Fitting a nanobody to uroporphyrinogen-III synthase

The surface this nanobody covered on Vibrio uroporphyrinogen-III synthase was mostly helical, with a hydrophobic patch bordered by arginines and acidic residues, and a strand and loop to one side. Every structure and binding outcome here was predicted by computer, and none came from an experiment.

Target: MSVLVTRPGKPGEALCHQLQAAGIEAAHHPLIDFHAGSELVQLPHRLAQCDLVIAVSQQAVLYSQEYLNQHGLSWPSDIRYLAIGQKTAQLLSNFTQQTVNYPAVSDSENFLSLPELNAPTGLRVEILRGNGGRDLIAQQLKSQGALVNYCEVYQREMLPFNARVAVSAWQKAAVNSIIITSEQQLRFFVTQIAEYDAPWLLDQTFYVPSERIAHDARSLGIKHIIAVGSASNSDLVAAVLAGKNDRNHE

Starting nanobody, numbered sequentially along the chain: QVQLQESGGGLVQPGGSLRLSCAASGFTFSKAFMSWVRQAPGEGREWVSDILAKFGFAFYADSVKGRFTIARDNVKNTLYLLMDSLKSDDTAVYYCARFTPSNFDDPRLYDHWGQGTQVTVSS

The two are predicted to dock like this:
């Protein structure tokens, strides 16, 4: 068994080391990287000028927190905080030491129904986000009279690769298993390889953190998919080890 | 020489359906990677769906997954977007675009665009 780890950054390196320590060959092939956003340096000024912060991703929270920390600054205590989803809200709550509200269902209708948004006219809103994407929430808040600004606090960069070179190297290394930890990474990986060698791609065993990603992989025709139920490195290692044991008994 | 021409937009009630078409000419359609991208009033362009060439792998933005279906007809050189369960959030101008893998998630780098077709979802 030889595993391709696509998790970016130091967590991906750590996952490779954990697999290798468990006797599993692993290679690191990150598909994305994250960088400071073009407006991150404006964050303290933006926070001083707003009544409400909306965080749209965990990366937005992490990059904002690191910047404030490096500059000896804190999140303002006299403004309100919202997040698009539970995990982002939990992370932001830990750093702001405030309750951070989020919608039960992560869509624009439920988000706009939050009580913090019941009187939006004149409300100064700062949305912490990355590069790209659609901003229906900002559009709706603006139409209701809110003063909405975006702060691009991080950037995501895709890392293209030459499929011929990569697949040849992975075949020589007997790669048969791939860990992919996001839907976007799955789409990018398939887009880079499928026109070159879809048969190889579709025959790999994919380890993914959730059933949602597993469903997407099945709809592409991927034959062997393990939904781990967690994105943690320890649970991913355990799932790969369970898969190695099954292969050895066959 | 490359031309992409969208059609099939219109006014529809929430929960309704539409089929968008994009007629392609001036290039080998069957070898091209194709996308639908939309732009709501006052917003930047938003990626909706991709379809690849050889095996027809299709991908969808989270906002449309399960409701929209991209398809291609390589005999008629036509790209489709079948839209079901439409919501007010789907109101936008929809563009057909050609891309390469290096243009992933950046509509500014798509090499060719159609003129767009308006979809309006309102009661």
């Amino acid at each position: 068994m030889s595993v391709l780890v696509t998790r970016p950054g130091k967590p991906g390196e750590a996952l490779c080391h954990q697999l290798q320590a468990a006797g599993i060959e692993a290679a690191h092939h990150p598909l994305i990287d994250f960088h400071a956003g073009s407006e991150l340096v404006q964050l303290p000024h933006r926070l001083a000028q707003c009544d409400l912060v909306i965080a749209v991703s965990q990366q937005a929270v992490l990059y904002s927190q690191e910047y404030l920390n490096q500059h000896g600054l804190s999140w303002p205590s006299d403004i309100r905080y919202l997040a698009i989803g539970q995990k982002t809200a939990q992370l932001l709550s830990n750093f702001t030491q405030q309750t951070v509200n989020y919608p039960a269902v992560s869509d624009s209708e439920n988000f706009l129904s939050l009580p913090e948004l019941n009187a939006p006219t004149g409300l100064r809103v700062e949305i912490l986000r990355g590069n790209g994407g659609r901003d229906l929430i900002a559009q709706q808040l603006k139409s209701q009279g809110a003063l909405v600004n975006y702060c691009e606090v991080y950037q995501r960069e895709m890392l293209p690769f030459n499929a011929r070179v990569a697949v040849s190297a992975w075949q020589k290394a007997a790669v048969n298993s791939i860990i992919i930890t996001s839907e976007q990474q799955l789409r990018f990986f398939v887009t880079q390889i499928a026109e070159y060698d879809a048969p190889w791609l579709l025959d790999q065993t994919f380890y993914v953190p959730s059933e949602r990603i597993a469903h997407d992989a099945r709809s592409l025709g991927i034959k062997h998919i393990i939904a781990v139920g967690s994105a943690s490195n320890s649970d991913l290692v355990a799932a790969v080890l369970a898969g190695k044991n099954d292969r050895n008994h066959e | 020489q490359v031309q992409l021409q969208e059609s099939g937009g219109g006014l529809v009630q929430p929960g309704g359906s539409l089929r968008l078409s994009c007629a392609a000419s001036g290039f080998t359609f069957s070898k091209a990677f194709m996308s639908w991208v939309r732009q709501a009033p006052g917003e930047g362009r938003e990626w909706v769906s991709d379809i690849l060439a050889k095996f027809g792998f299709a991908f969808y933005a989270d906002s449309v997954k399960g409701r929209f279906t991209i398809a291609r007809d390589n005999v008629k050189n036509t790209l489709y977007l079948l839209m079901d369960s439409l919501k007010s959030d789907d109101t936008a101008v929809y563009y057909c675009a050609r891309f390469t893998p290096s243009n992933f998630d950046d509509p500014r780098l798509y090499d060719h665009w159609g003129q767009g077709t308006q979809v309006t979802v309102s009661s």

Initially, the binder's CDR2 loop laid F57 and F59 across the patch around target V190, while binder W47, D50, F104 and D105 gathered around target R187. A script made each variant from the best design so far, the baseline.

The first variant combined F33->Y in CDR1, A53->P in CDR2 and N103->S in CDR3. F33 had rested against target E195, A53's backbone had hydrogen-bonded to it, and N103 had no regular partner. Against the target, the variant was predicted to perform far worse than the baseline. It gave no dependable structure, so the cause stayed unclear.

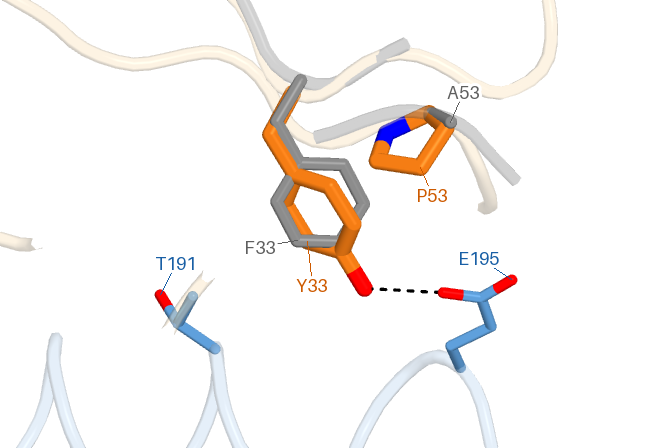
F33->Y and A53->P near target T191 and E195, with old side chains gray, new ones orange and target residues blue. Here and below, any dashes link polar atoms that lie close in one sampled model; the text follows the consensus of the predictions, so the two can differ.

Next came L52->V and F55->P in CDR2, where the old residues touched target T191 and A198, respectively. The computed verdict was strongly unfavorable. The binder could not be placed reliably, but valine's shorter reach or proline's restricted backbone may have spoiled the fit.

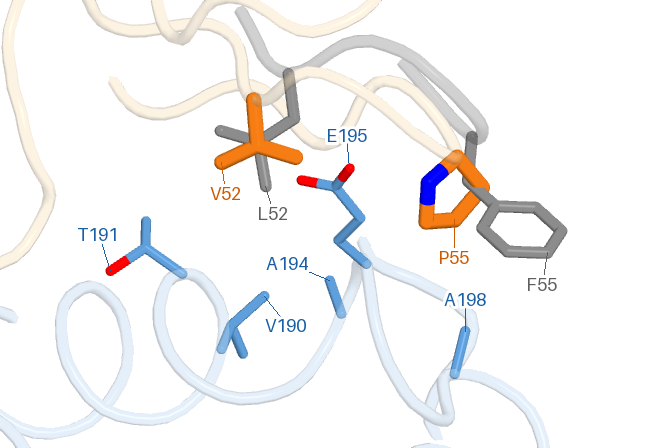
L52->V and F55->P near target T191, E195 and A198.

S102->T and D106->F changed two CDR3 residues with no lasting target contact. For this binder, the pair helped predicted binding, and it became the baseline. T102 stayed unengaged, while F106 lay against target R156 and Q184, whose long side chains can support an aromatic ring. That packing plausibly outweighed the costs: binder D105 lost its bonds to target Q184 and R187, and binder R108 came near the similarly positive R187.

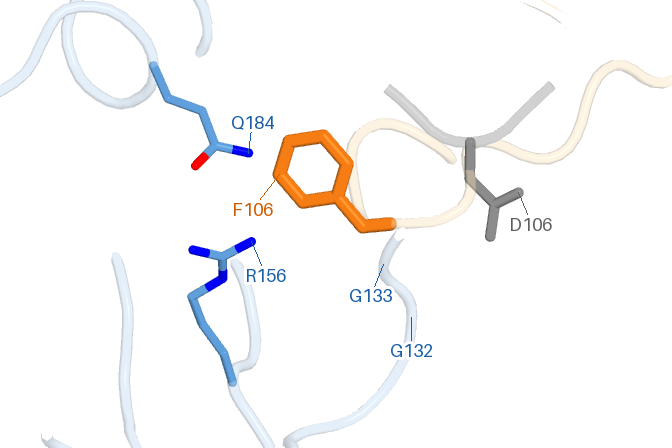
D106->F beside target G132, G133, R156 and Q184.

F106->M then replaced that ring beside target R156 and Q184, and P107->Y changed its unengaged neighbor. The modelling suggested a far looser binder. No clear arrangement emerged; the loop may have missed the flat ring, the proline's stiffness or both.

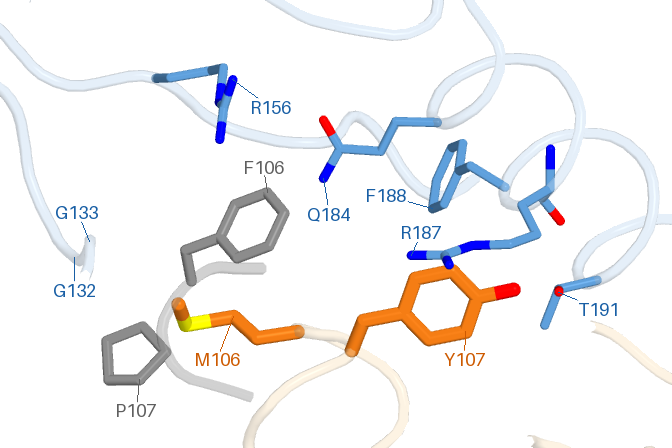
F106->M and P107->Y near target R156, Q184 and R187.

Also in CDR3, P101->F was paired with D105->N. P101 had grazed target F188, T191 and Q192, and D105 by now hydrogen-bonded to the backbone of target M158. The pair appeared highly detrimental to predicted binding. There were no trustworthy contacts to inspect, though phenylalanine might have been too bulky so near the helix.

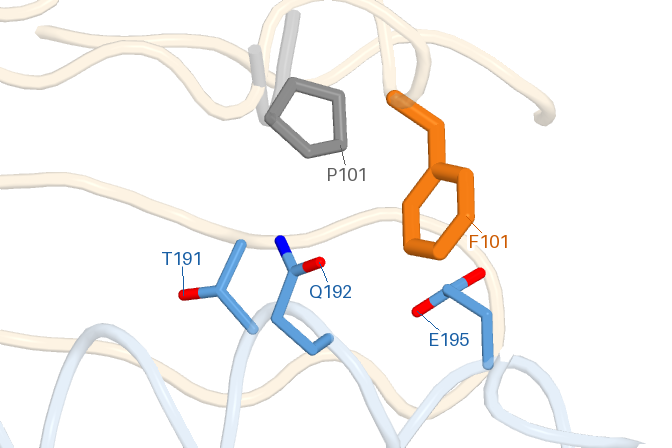
P101->F beside target T191, Q192 and E195.

A53->H and K54->H altered two CDR2 residues whose backbones hydrogen-bonded to target E195. This variant performed far worse than the baseline in the calculations, and its placement was uncertain. Backbone bonds depend on loop shape, which adjacent histidines could have disturbed.

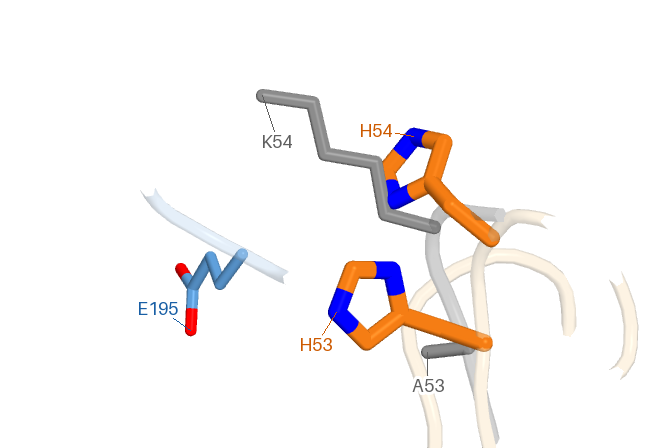
A53->H and K54->H beside target E195.

P101->F returned with P107->D, replacing one proline that skimmed the helix at target T191 and another with no regular contact. The predicted verdict was heavily unfavorable. Without a credible complex to examine, one guess was that losing both prolines left CDR3 too flexible.

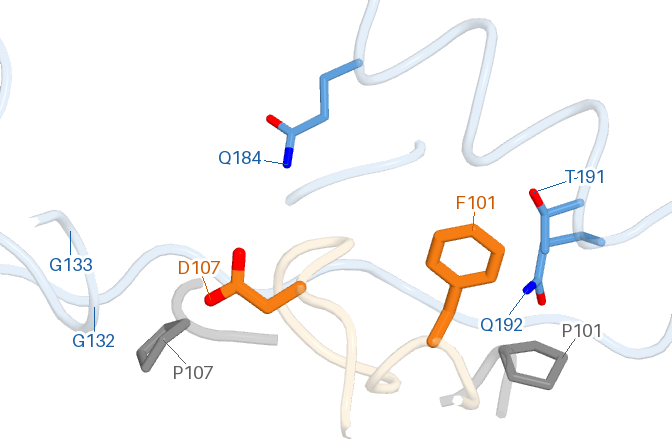
P101->F and P107->D near target Q184, T191 and Q192.

Another variant joined A58->W, P101->D and D105->M. A58 had brushed target L220, P101 had sat lightly by target T191, and D105 had bonded to target M158's backbone. Together, the mutations greatly hindered modelled binding. The geometry was unresolved, leaving a bulky tryptophan and a charge near target F188 among the possible causes.

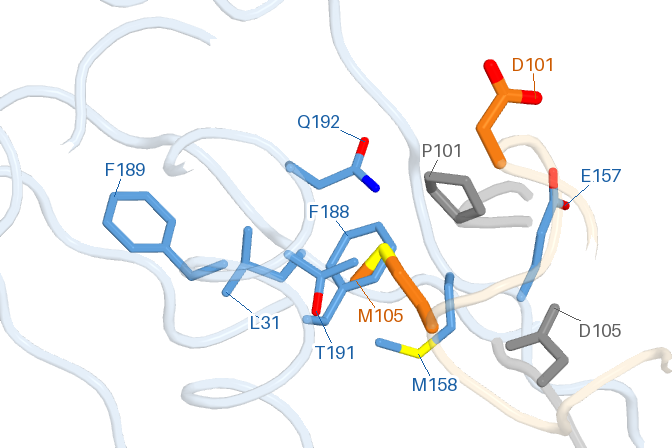
P101->D and D105->M near target M158, F188 and T191.

F104->Y and F106->D changed two CDR3 rings, the first lying on target R187 and F188, the second on target R156 and Q184. The variant was expected to bind much less tightly. No convincing complex formed, perhaps because both mutations put polar groups where nonpolar rings had packed.

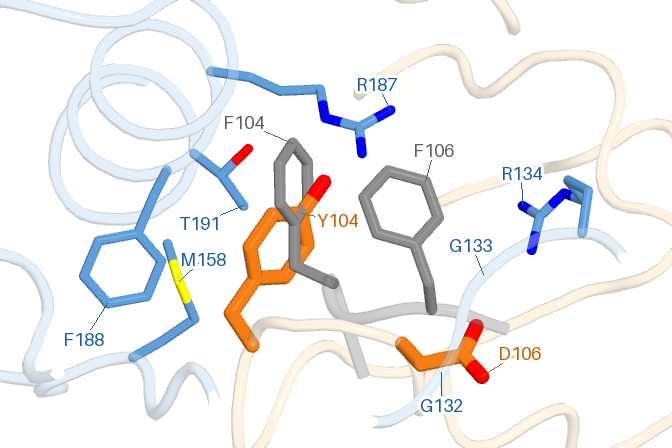
F104->Y and F106->D near target M158, R187 and F188.

K54->Y and F106->Y placed tyrosines at the binder's backbone link to target E195 and at its contact with target R156 and Q184. In the prediction, this appeared severely detrimental. The binder had no well-defined position. Even an added hydroxyl at 106 might have fitted poorly, although the CDR2 mutation could equally have been responsible.

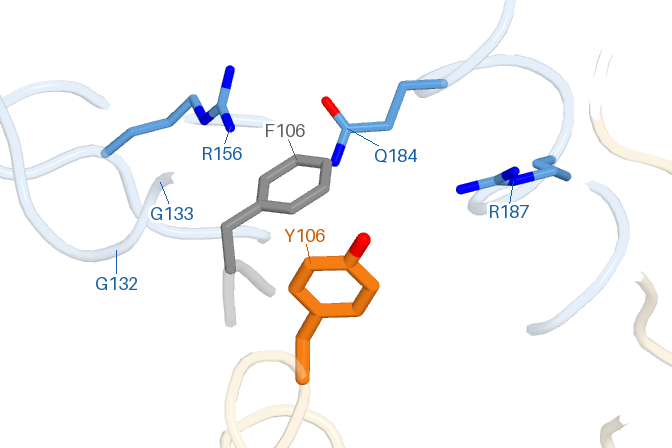
F106->Y beside target G132, G133, R156 and Q184.

P101->F, D105->G and F106->D together reworked CDR3's light touch near target T191, its bond to target M158 and its packing against target R156 and Q184. The variant was computed to fare far worse than the baseline. Its contacts could not be read, but it shared the loss of P101 or F106 with several earlier setbacks.

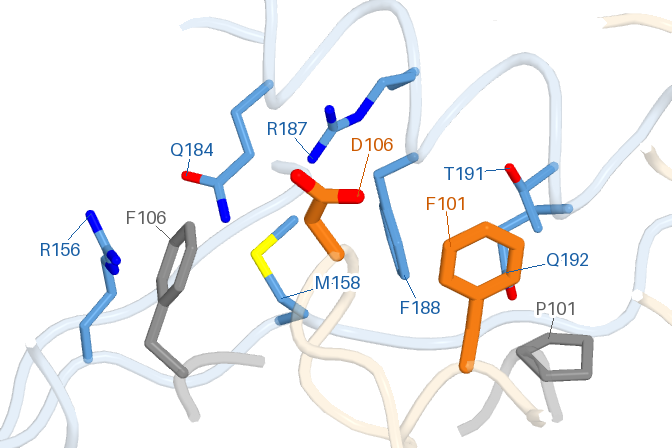
P101->F and F106->D near target R156, Q184 and T191.

F57->V and F59->Y changed the CDR2 rings on the hydrophobic patch. Both had touched target V190 and L220, with F57 also reaching target A194, A198 and L202, and F59 target R187. The modelled verdict was sharply unfavorable. No reliable fit was found; valine would cover less of the patch, and tyrosine's hydroxyl may have been costly to bury.

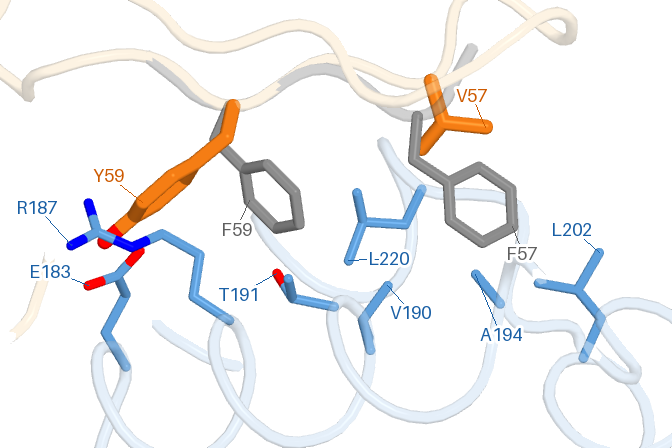
F57->V and F59->Y near target R187, V190, L202 and L220.

D105->G was then paired with R108->P. D105 had bonded to target M158's backbone, and R108 had sat close to target R187. For this binder, the mutations helped predicted binding, and both were carried forward. G105 only grazed M158, P108 had no regular partner, and binder P101 gained a backbone hydrogen bond to target Q192. Relief of repulsion between the arginines was a plausible reason, though glycine and proline may also have reshaped the loop.

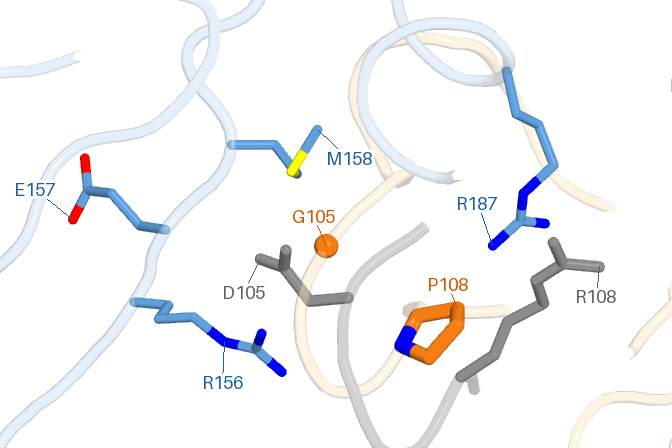
D105->G and R108->P near target R156, M158 and R187.

In CDR2, A53->P, F55->G and A58->K came together. In this baseline, A53 and A58 lightly touched target E195 and L220, respectively, while F55 leaned on target A198. The trio appeared beneficial to computed binding and was kept. P53 nestled against E195, G55 made no lasting contact, and K58 just reached L220. Binder E43 regained a starting salt bridge to target R134, and binder F99 replaced L52 against target T191, while binder K54 lost its bond to E195. Glycine may have let the loop accommodate P53, which had also been in the first variant with different companions.

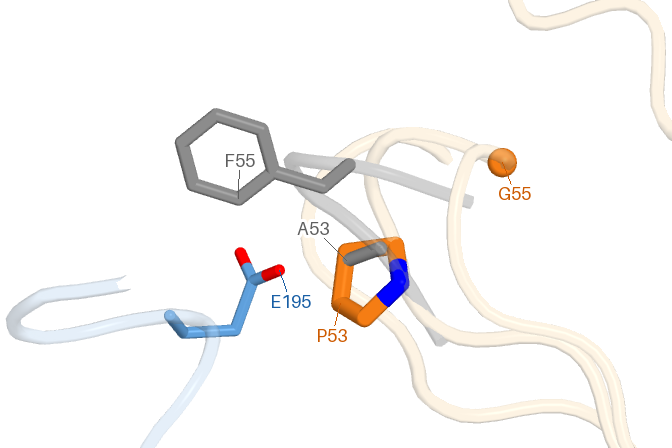
A53->P and F55->G beside target E195.

That design was the best overall, predicted to bind far better than the start. It carried A53->P, F55->G, A58->K, S102->T, D105->G, D106->F and R108->P.

Final nanobody: QVQLQESGGGLVQPGGSLRLSCAASGFTFSKAFMSWVRQAPGEGREWVSDILPKGGFKFYADSVKGRFTIARDNVKNTLYLLMDSLKSDDTAVYYCARFTPTNFGFPPLYDHWGQGTQVTVSS

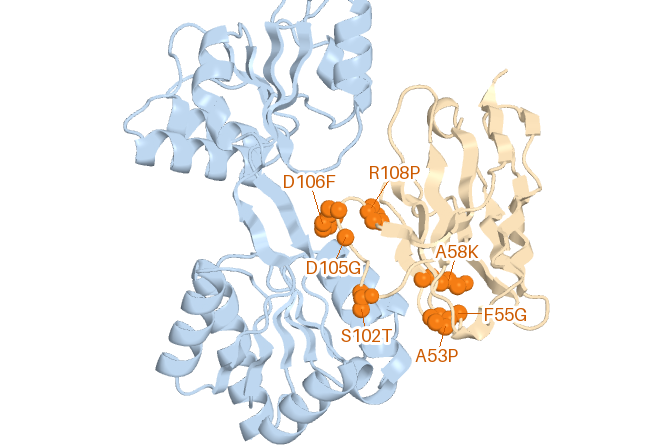
The final complex, with the target pale blue, the binder pale orange and side chains that differ from the start as orange spheres.

Against this target, the predictions favored two groups of binder phenylalanines: F57 and F59 on the patch around target V190 and L220, and F104 and F106 across target R156, M158, Q184 and F188. Complementary charges flanked them, though these were never varied: binder D50 met target R187, binder E43 and E46 met target R134, and binder K65 met target E183 and D216. Compact prolines at binder positions 53 and 101 suited the helix running from target T191 to E195, and glycines were accepted at binder positions 55 and 105.

The predictions argued against replacing P101, making those four rings smaller or more polar, and keeping a positive charge at binder position 108 near target R187. Because every variant carried several mutations, these preferences were better supported as combinations than as rules for single residues.